Q: What surface of the target does this nanobody cover?

A: The target is a cytoplasmic protein from Enterobacterales, possibly one domain of it, and the nanobody's CDR3 loop lies across a patch of strands and adjoining loops. All structures and outcomes here are computed predictions, with no experiment behind them.

Q: The target sequence is: MATTAKTIGRDWTQITDGTQEAFVQIFGSADACDSPVKPGEDHPAHSFSNRELTITKGTVFWVRSSWFEVNVRVVIS

The starting nanobody is: QVQLVETGGGLVQAGGSLRLSCAASGRTSSIQEMAWFRQAPGTEREFVALIDRDGSTTYADSVKGRFVISRDNDKNMAYLQMNSLKSEDTAIYYCGASTFFRFGDGYSESLYKYWGQGTQVTVSS

Backbone model:
């Protein structure tokens, strides 16, 4: 797994597809959720700020910036 | 940056009890979750139990009702109380720790970055 980075805005961006574990660093404030499909605007979500996560196999992880952030930086490996 | 040392293993008769201890040192304030895994000869490491920073616990089905995981954050210790031991509980028991918050329901050994050397538990019939 190569380390990659993304700059993520308000639109939901898929980070993992559920086939592998991942390590994710979030720089800034973001909403995140597990969803098999792209979440809707009002989909329930967790809030994370400047957080380091392990994403389990089977989780389809989505991220967007918080409503008060233009962008967040997400590093995935 | 985090070191883990297990103690408390040994020989015990079936039906007996043992208490394992895992002492953490180094950057212990960064630990989000501690877990016990076990490995019998010829098998992969098997999840036993975990405890997060808030004290929430999860157990493998094979040990529910018999094993109790706990932690003492002031002493940087995790414990595994093993009751009603069976011969199939014979294994090397490993303490693992993660500094990452676990998102999702997986309990894979690859989610834990730090490991102790293991302590042998042998249950005789």

How do they meet?

A: Numbering is sequential along each chain, not an antibody scheme; positions from 99 upward are the binder's, and all lower ones mentioned are the target's. F101 and F103 pair their backbones with the target's at E52, T54 and T56. The rings of F100, F101 and F103 rest on the surrounding surface, while S108, S110 and L111 meet target E21. Each trial is compared with the best design so far, the reference.

Q: What does F100->R/L111->Q do?

A: It is expected to enhance affinity, and becomes the reference. R100 keeps the ring's contacts with target F23, E52 and L53 but loses T54, and R102 leaves T56. Q111 reaches T54 and adds a hydrogen bond to E21, where leucine only packed. An amide plausibly suits that carboxylate better, though neither edit is isolated.

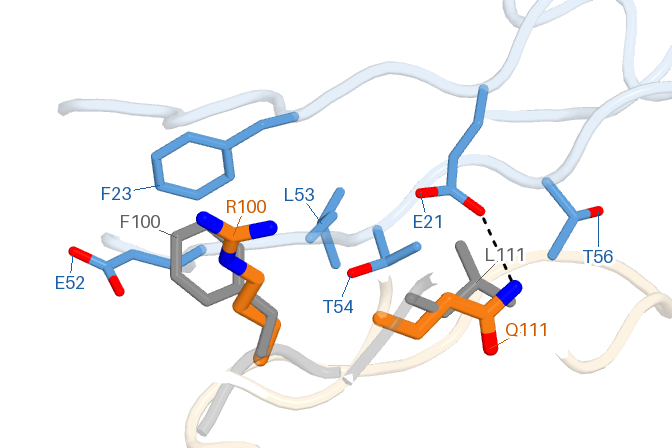
F100->R/L111->Q is shown with old side chains in gray, new ones in orange, and target residues, including E21, F23 and T54, in blue. Dashes in these pictures mark polar contacts in a single prediction; only those that persist from model to model count as bonds in the text.

Q: And R100->F/D105->S?

A: This is predicted to destabilize the complex greatly. R100 lay against target F23, E52 and L53, and the D105 backbone bonded to T56, but the variant has no reliable placement. Phenylalanine fitted at 100 originally, which casts suspicion on D105->S.

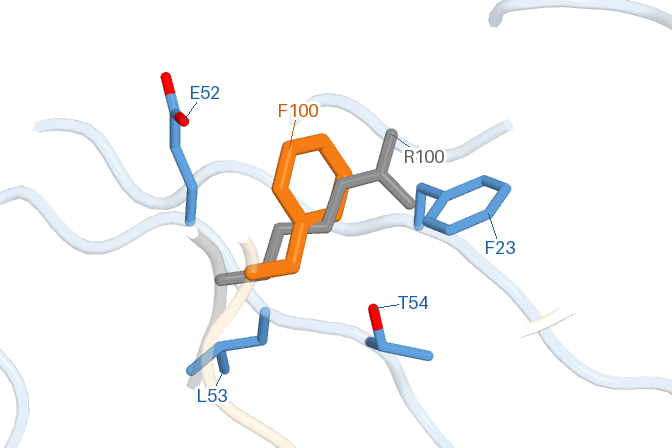
R100->F is shown beside target F23, E52, L53 and T54.

Q: What about R100->Y/F101->R?

A: Affinity is expected to fall sharply, and no clear binding mode emerges. F101 rested on target R51 and L53, so arginine might bring like charges together, although tyrosine at 100 could also contribute.

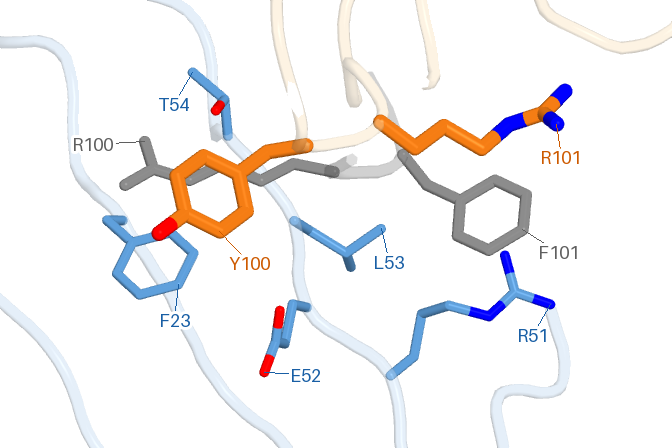
R100->Y/F101->R appears with target F23, R51 and L53.

Q: How does R100->K/D105->S fare?

A: Strong destabilization is predicted, with the new contacts uncertain. Lysine keeps a positive charge and a long chain for target F23 and L53. Since D105->S recurs with a different partner, losing aspartate is a plausible common cause.

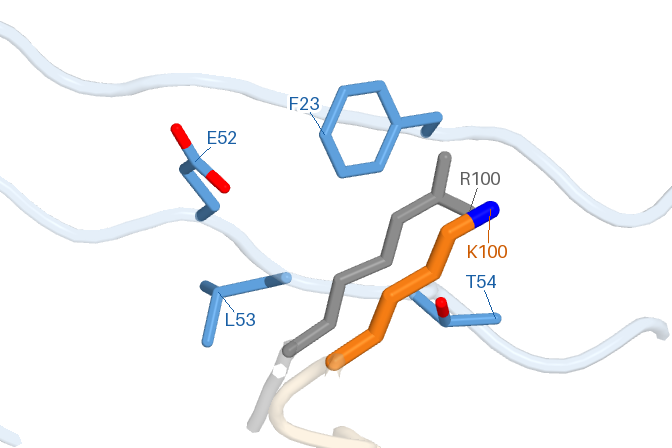
R100->K is drawn near target F23, E52 and L53.

Q: What happens with F103->D/S110->D?

A: The pair is expected to reduce affinity greatly, leaving no dependable arrangement. F103 filled a pocket formed by target C33, D34, H46, F48, I55, T59 and F61, where a small charged group would probably fit poorly. Aspartate at 110 also replaces a hydrogen bond to E21 with possible repulsion.

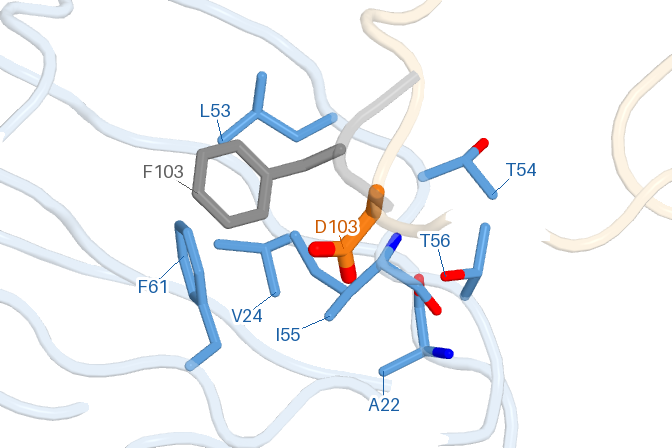
F103->D is laid onto the reference pose near target I55, T56 and F61.

Q: And G104->S/S110->N?

A: It is predicted to destabilize the complex severely, and the binder cannot be placed with confidence. G104 only grazed target T56 and T59, but glycine may permit a turn that other residues resist. Asparagine could also disturb the bond that S110 made to E21.

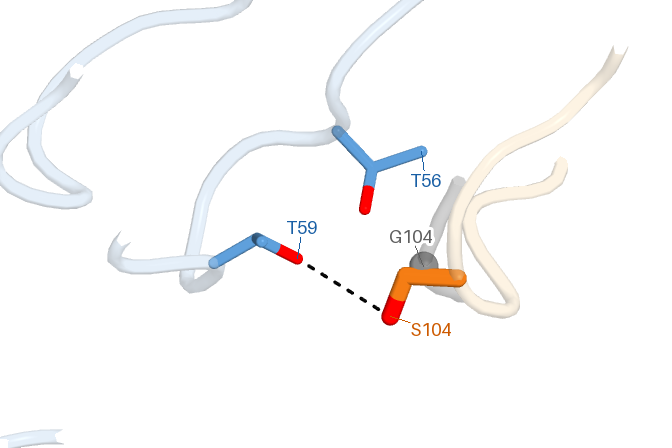
G104->S is shown beside target T56 and T59.

Q: What comes of F103->L/G104->N?

A: A large reduction in affinity is expected, without a trustworthy structure to explain it. Leucine stays hydrophobic but may underfill the pocket around target F48 and F61, and glycine's flexibility is again removed.

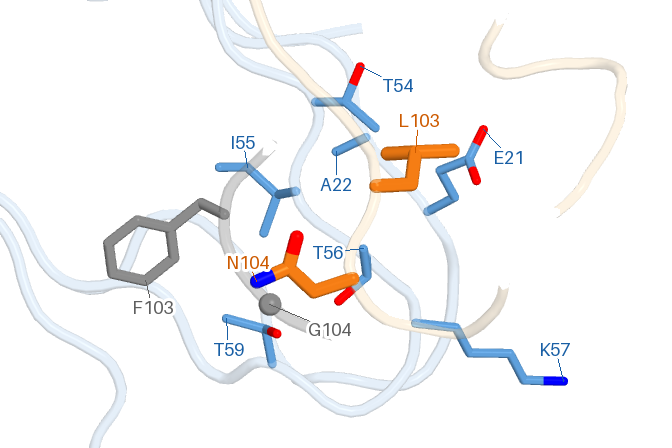
F103->L/G104->N is overlaid on the reference pose by target I55, T56 and T59.

Q: What does S110->Q do alone?

A: It is expected to reduce affinity. Serine hydrogen-bonded to target E21, whereas glutamine hardly meets it. The longer side chain probably carries its polar group beyond the useful position.

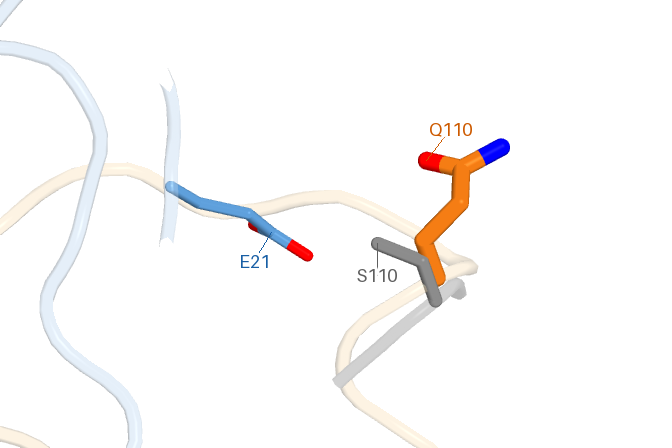
S110->Q appears with target E21.

Q: And G106->D?

A: This edit is predicted to stabilize the complex, and joins the reference. Glycine only brushed target T56, while aspartate packs against it. It also sits near the like-charged E21, so the added packing may outweigh some repulsion, but the contacts give only a partial explanation.

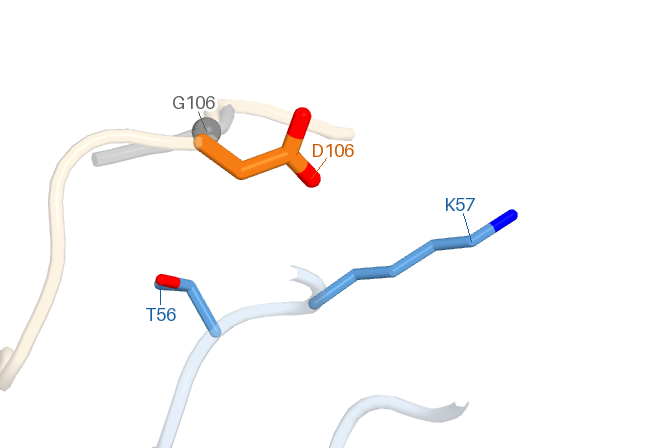
G106->D is drawn beside target T56 and K57.

Q: How about F103->L/D105->N?

A: The complex is predicted to be far less stable, with no settled geometry. Leucine removes the ring from the pocket at target F48 and F61. D105 bonded to T56 through its backbone, so any cost of asparagine may be indirect, perhaps through loop shape.

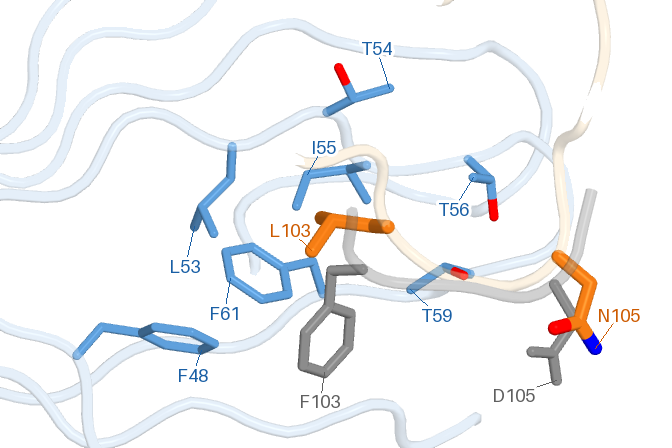
F103->L/D105->N is placed on the reference pose among target F48, T56 and F61.

Q: What does Q111->S change?

A: Reduced affinity is expected. Serine keeps a hydrogen bond to target E21 but loses glutamine's packing on T54, and S108 loses its own bond to E21. R102 regains T56 and D106 is no longer close to E21, apparently without compensating. Glutamine's reach thus seems to matter alongside its polarity.

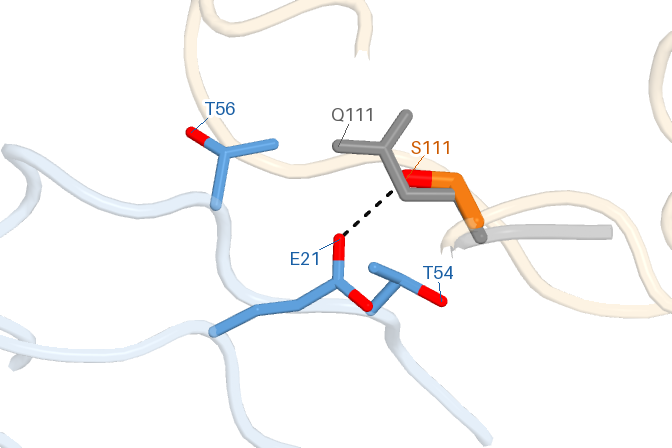
Q111->S is shown with target E21, T54 and T56.

Q: And F103->W/D105->Y?

A: Together they are predicted to destabilize the complex greatly, and the new contacts are unresolved. Tryptophan may crowd the pocket that F103 occupied, while tyrosine may distort the loop where D105 met target T56.

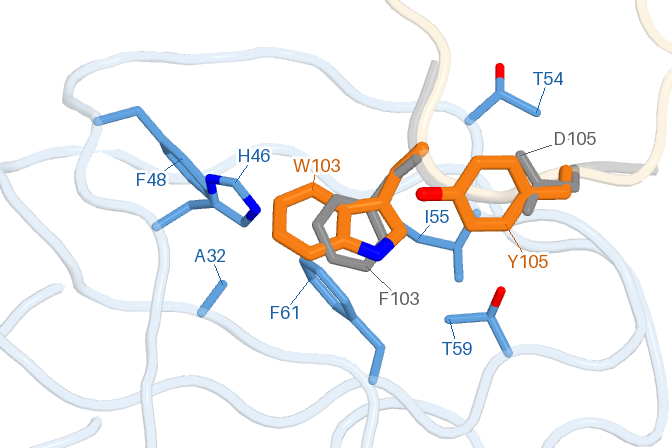
F103->W/D105->Y appears among target H46, F48, I55 and F61.

Q: What about F103->W/S110->R?

A: This is expected to reduce affinity steeply. Arginine could in principle pair with target E21, but no credible arrangement emerges. Both edits add bulk, in the pocket and at serine's hydrogen bond, and either could be responsible.

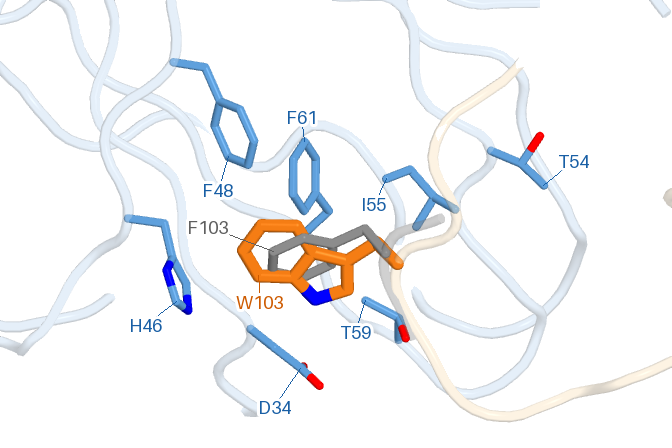
F103->W is drawn with target D34, H46, F48 and F61.

Q: How does F101->Y fare?

A: Predicted affinity is essentially unchanged, so the reference keeps phenylalanine. Tyrosine preserves the packing on target F48, R51 and L53 and the backbone bonds to E52 and T54. Its hydroxyl seems to add little.

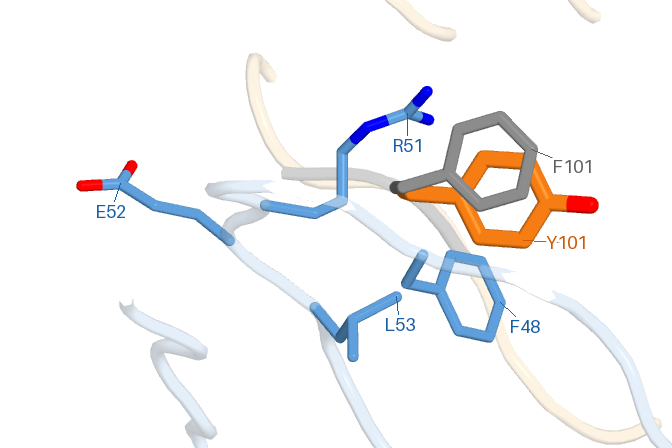
F101->Y is shown beside target F48, R51, E52 and L53.

Q: And F101->Y/F103->W?

A: The combination is predicted to destabilize the complex. Backbone pairing survives, but W103 gains target A32 and loses T59, while Y101 loses F48 and L53. Because F101->Y alone is neutral, tryptophan is the likely cause, perhaps by displacing the neighboring ring.

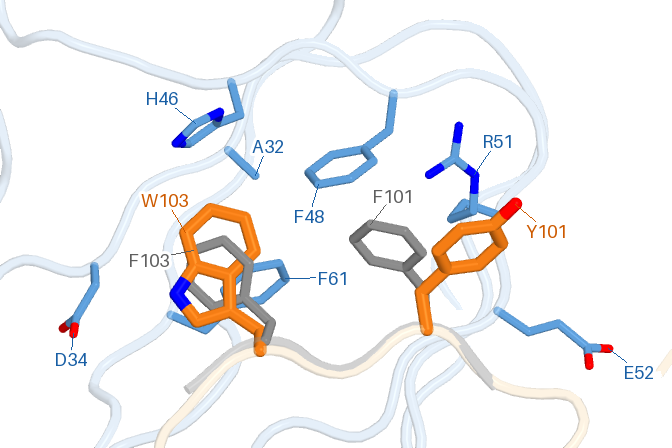
F101->Y/F103->W appears with target A32, F48, R51 and F61.

Q: What does T99->S/K113->Q do?

A: It is expected to enhance affinity, and both edits enter the reference. Position 99 only skims target E52 before and after, position 113 has no persistent target contact, and D106 stops packing on T56. The edits remove a methyl group and a positive charge, but the contacts do not explain the gain.

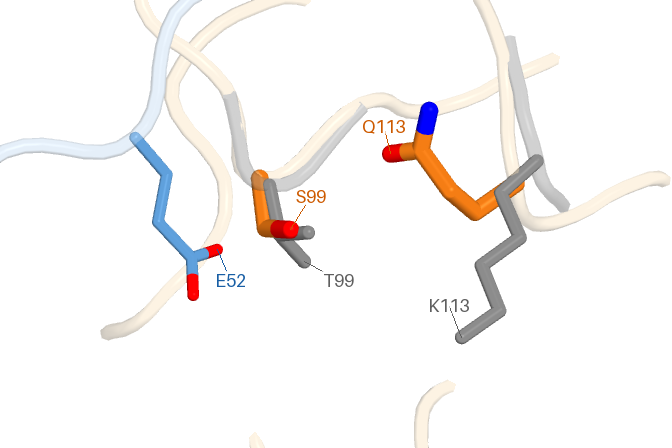
T99->S/K113->Q is drawn with target E52.

Q: What about F103->P/S108->T?

A: Severe destabilization is predicted, with no reliable pose. Proline removes both the aromatic ring and the backbone NH from a residue that paired with target T54 and T56. S108 only lightly touched E21, making proline the likelier cause.

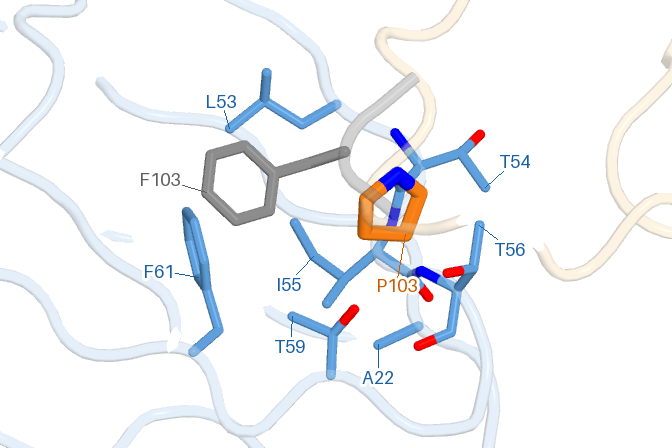
F103->P is superimposed on the reference pose near target T54, I55 and T56.

Q: And S99->D/D105->G?

A: Affinity is expected to drop greatly, and the binding geometry is uncertain. Aspartate at 99 could repel nearby target E52, while glycine could loosen the backbone that bonded to T56.

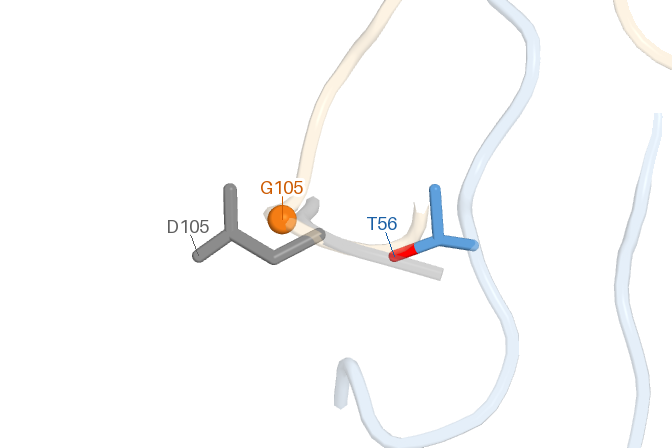
D105->G is shown beside target T56.

Q: What happens with S110->V?

A: It is predicted to destabilize the complex strongly. Valine lacks serine's hydroxyl and scarcely contacts target E21. R102 and D106 both gain packing on T56, which apparently cannot replace the lost hydrogen bond.

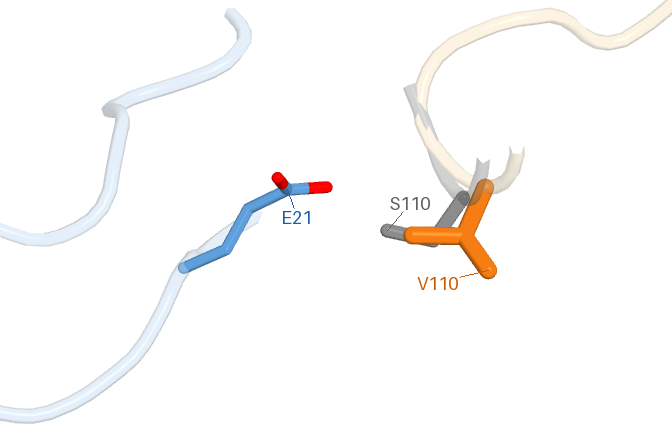
S110->V appears next to target E21.

Q: Which design is best overall?

A: It carries T99->S/F100->R/G106->D/L111->Q/K113->Q, which together are expected to enhance affinity greatly over the start. Confidence in its predicted interface is moderate.

Its sequence is: QVQLVETGGGLVQAGGSLRLSCAASGRTSSIQEMAWFRQAPGTEREFVALIDRDGSTTYADSVKGRFVISRDNDKNMAYLQMNSLKSEDTAIYYCGASSRFRFGDDYSESQYQYWGQGTQVTVSS

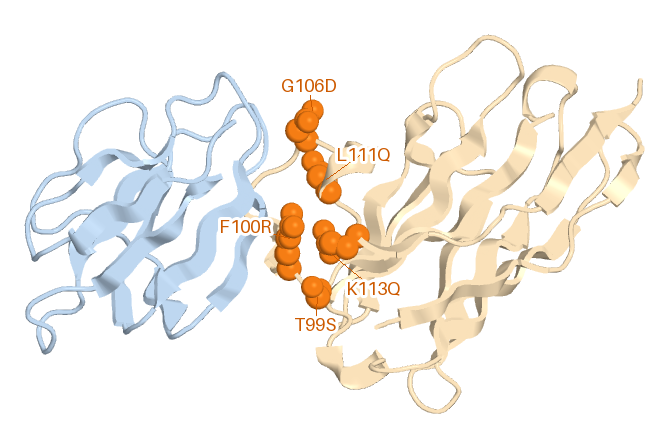
The whole final complex shows the target in pale blue, the binder in pale orange, and side chains that differ from the start as orange spheres.

Q: What does this target want from a binder?

A: The predictions favor a CDR3 that pairs its backbone with target E52, T54 and T56, with phenylalanine or tyrosine at 101 and phenylalanine at 103 in the pocket around target F48, I55 and F61. At target E21 they favor hydrogen-bond donors of suitable length: a short serine at 110, and a glutamine at 111 that also reaches T54. Arginine is accommodated at 100, against target F23 and L53. Aspartate is favored over glycine at 106, where it ends up against target K57.

They disfavor valine or glutamine at 110 and serine at 111. Replacing F103, G104 or D105, or putting arginine at 101, also looks costly, though that evidence comes entirely from paired edits.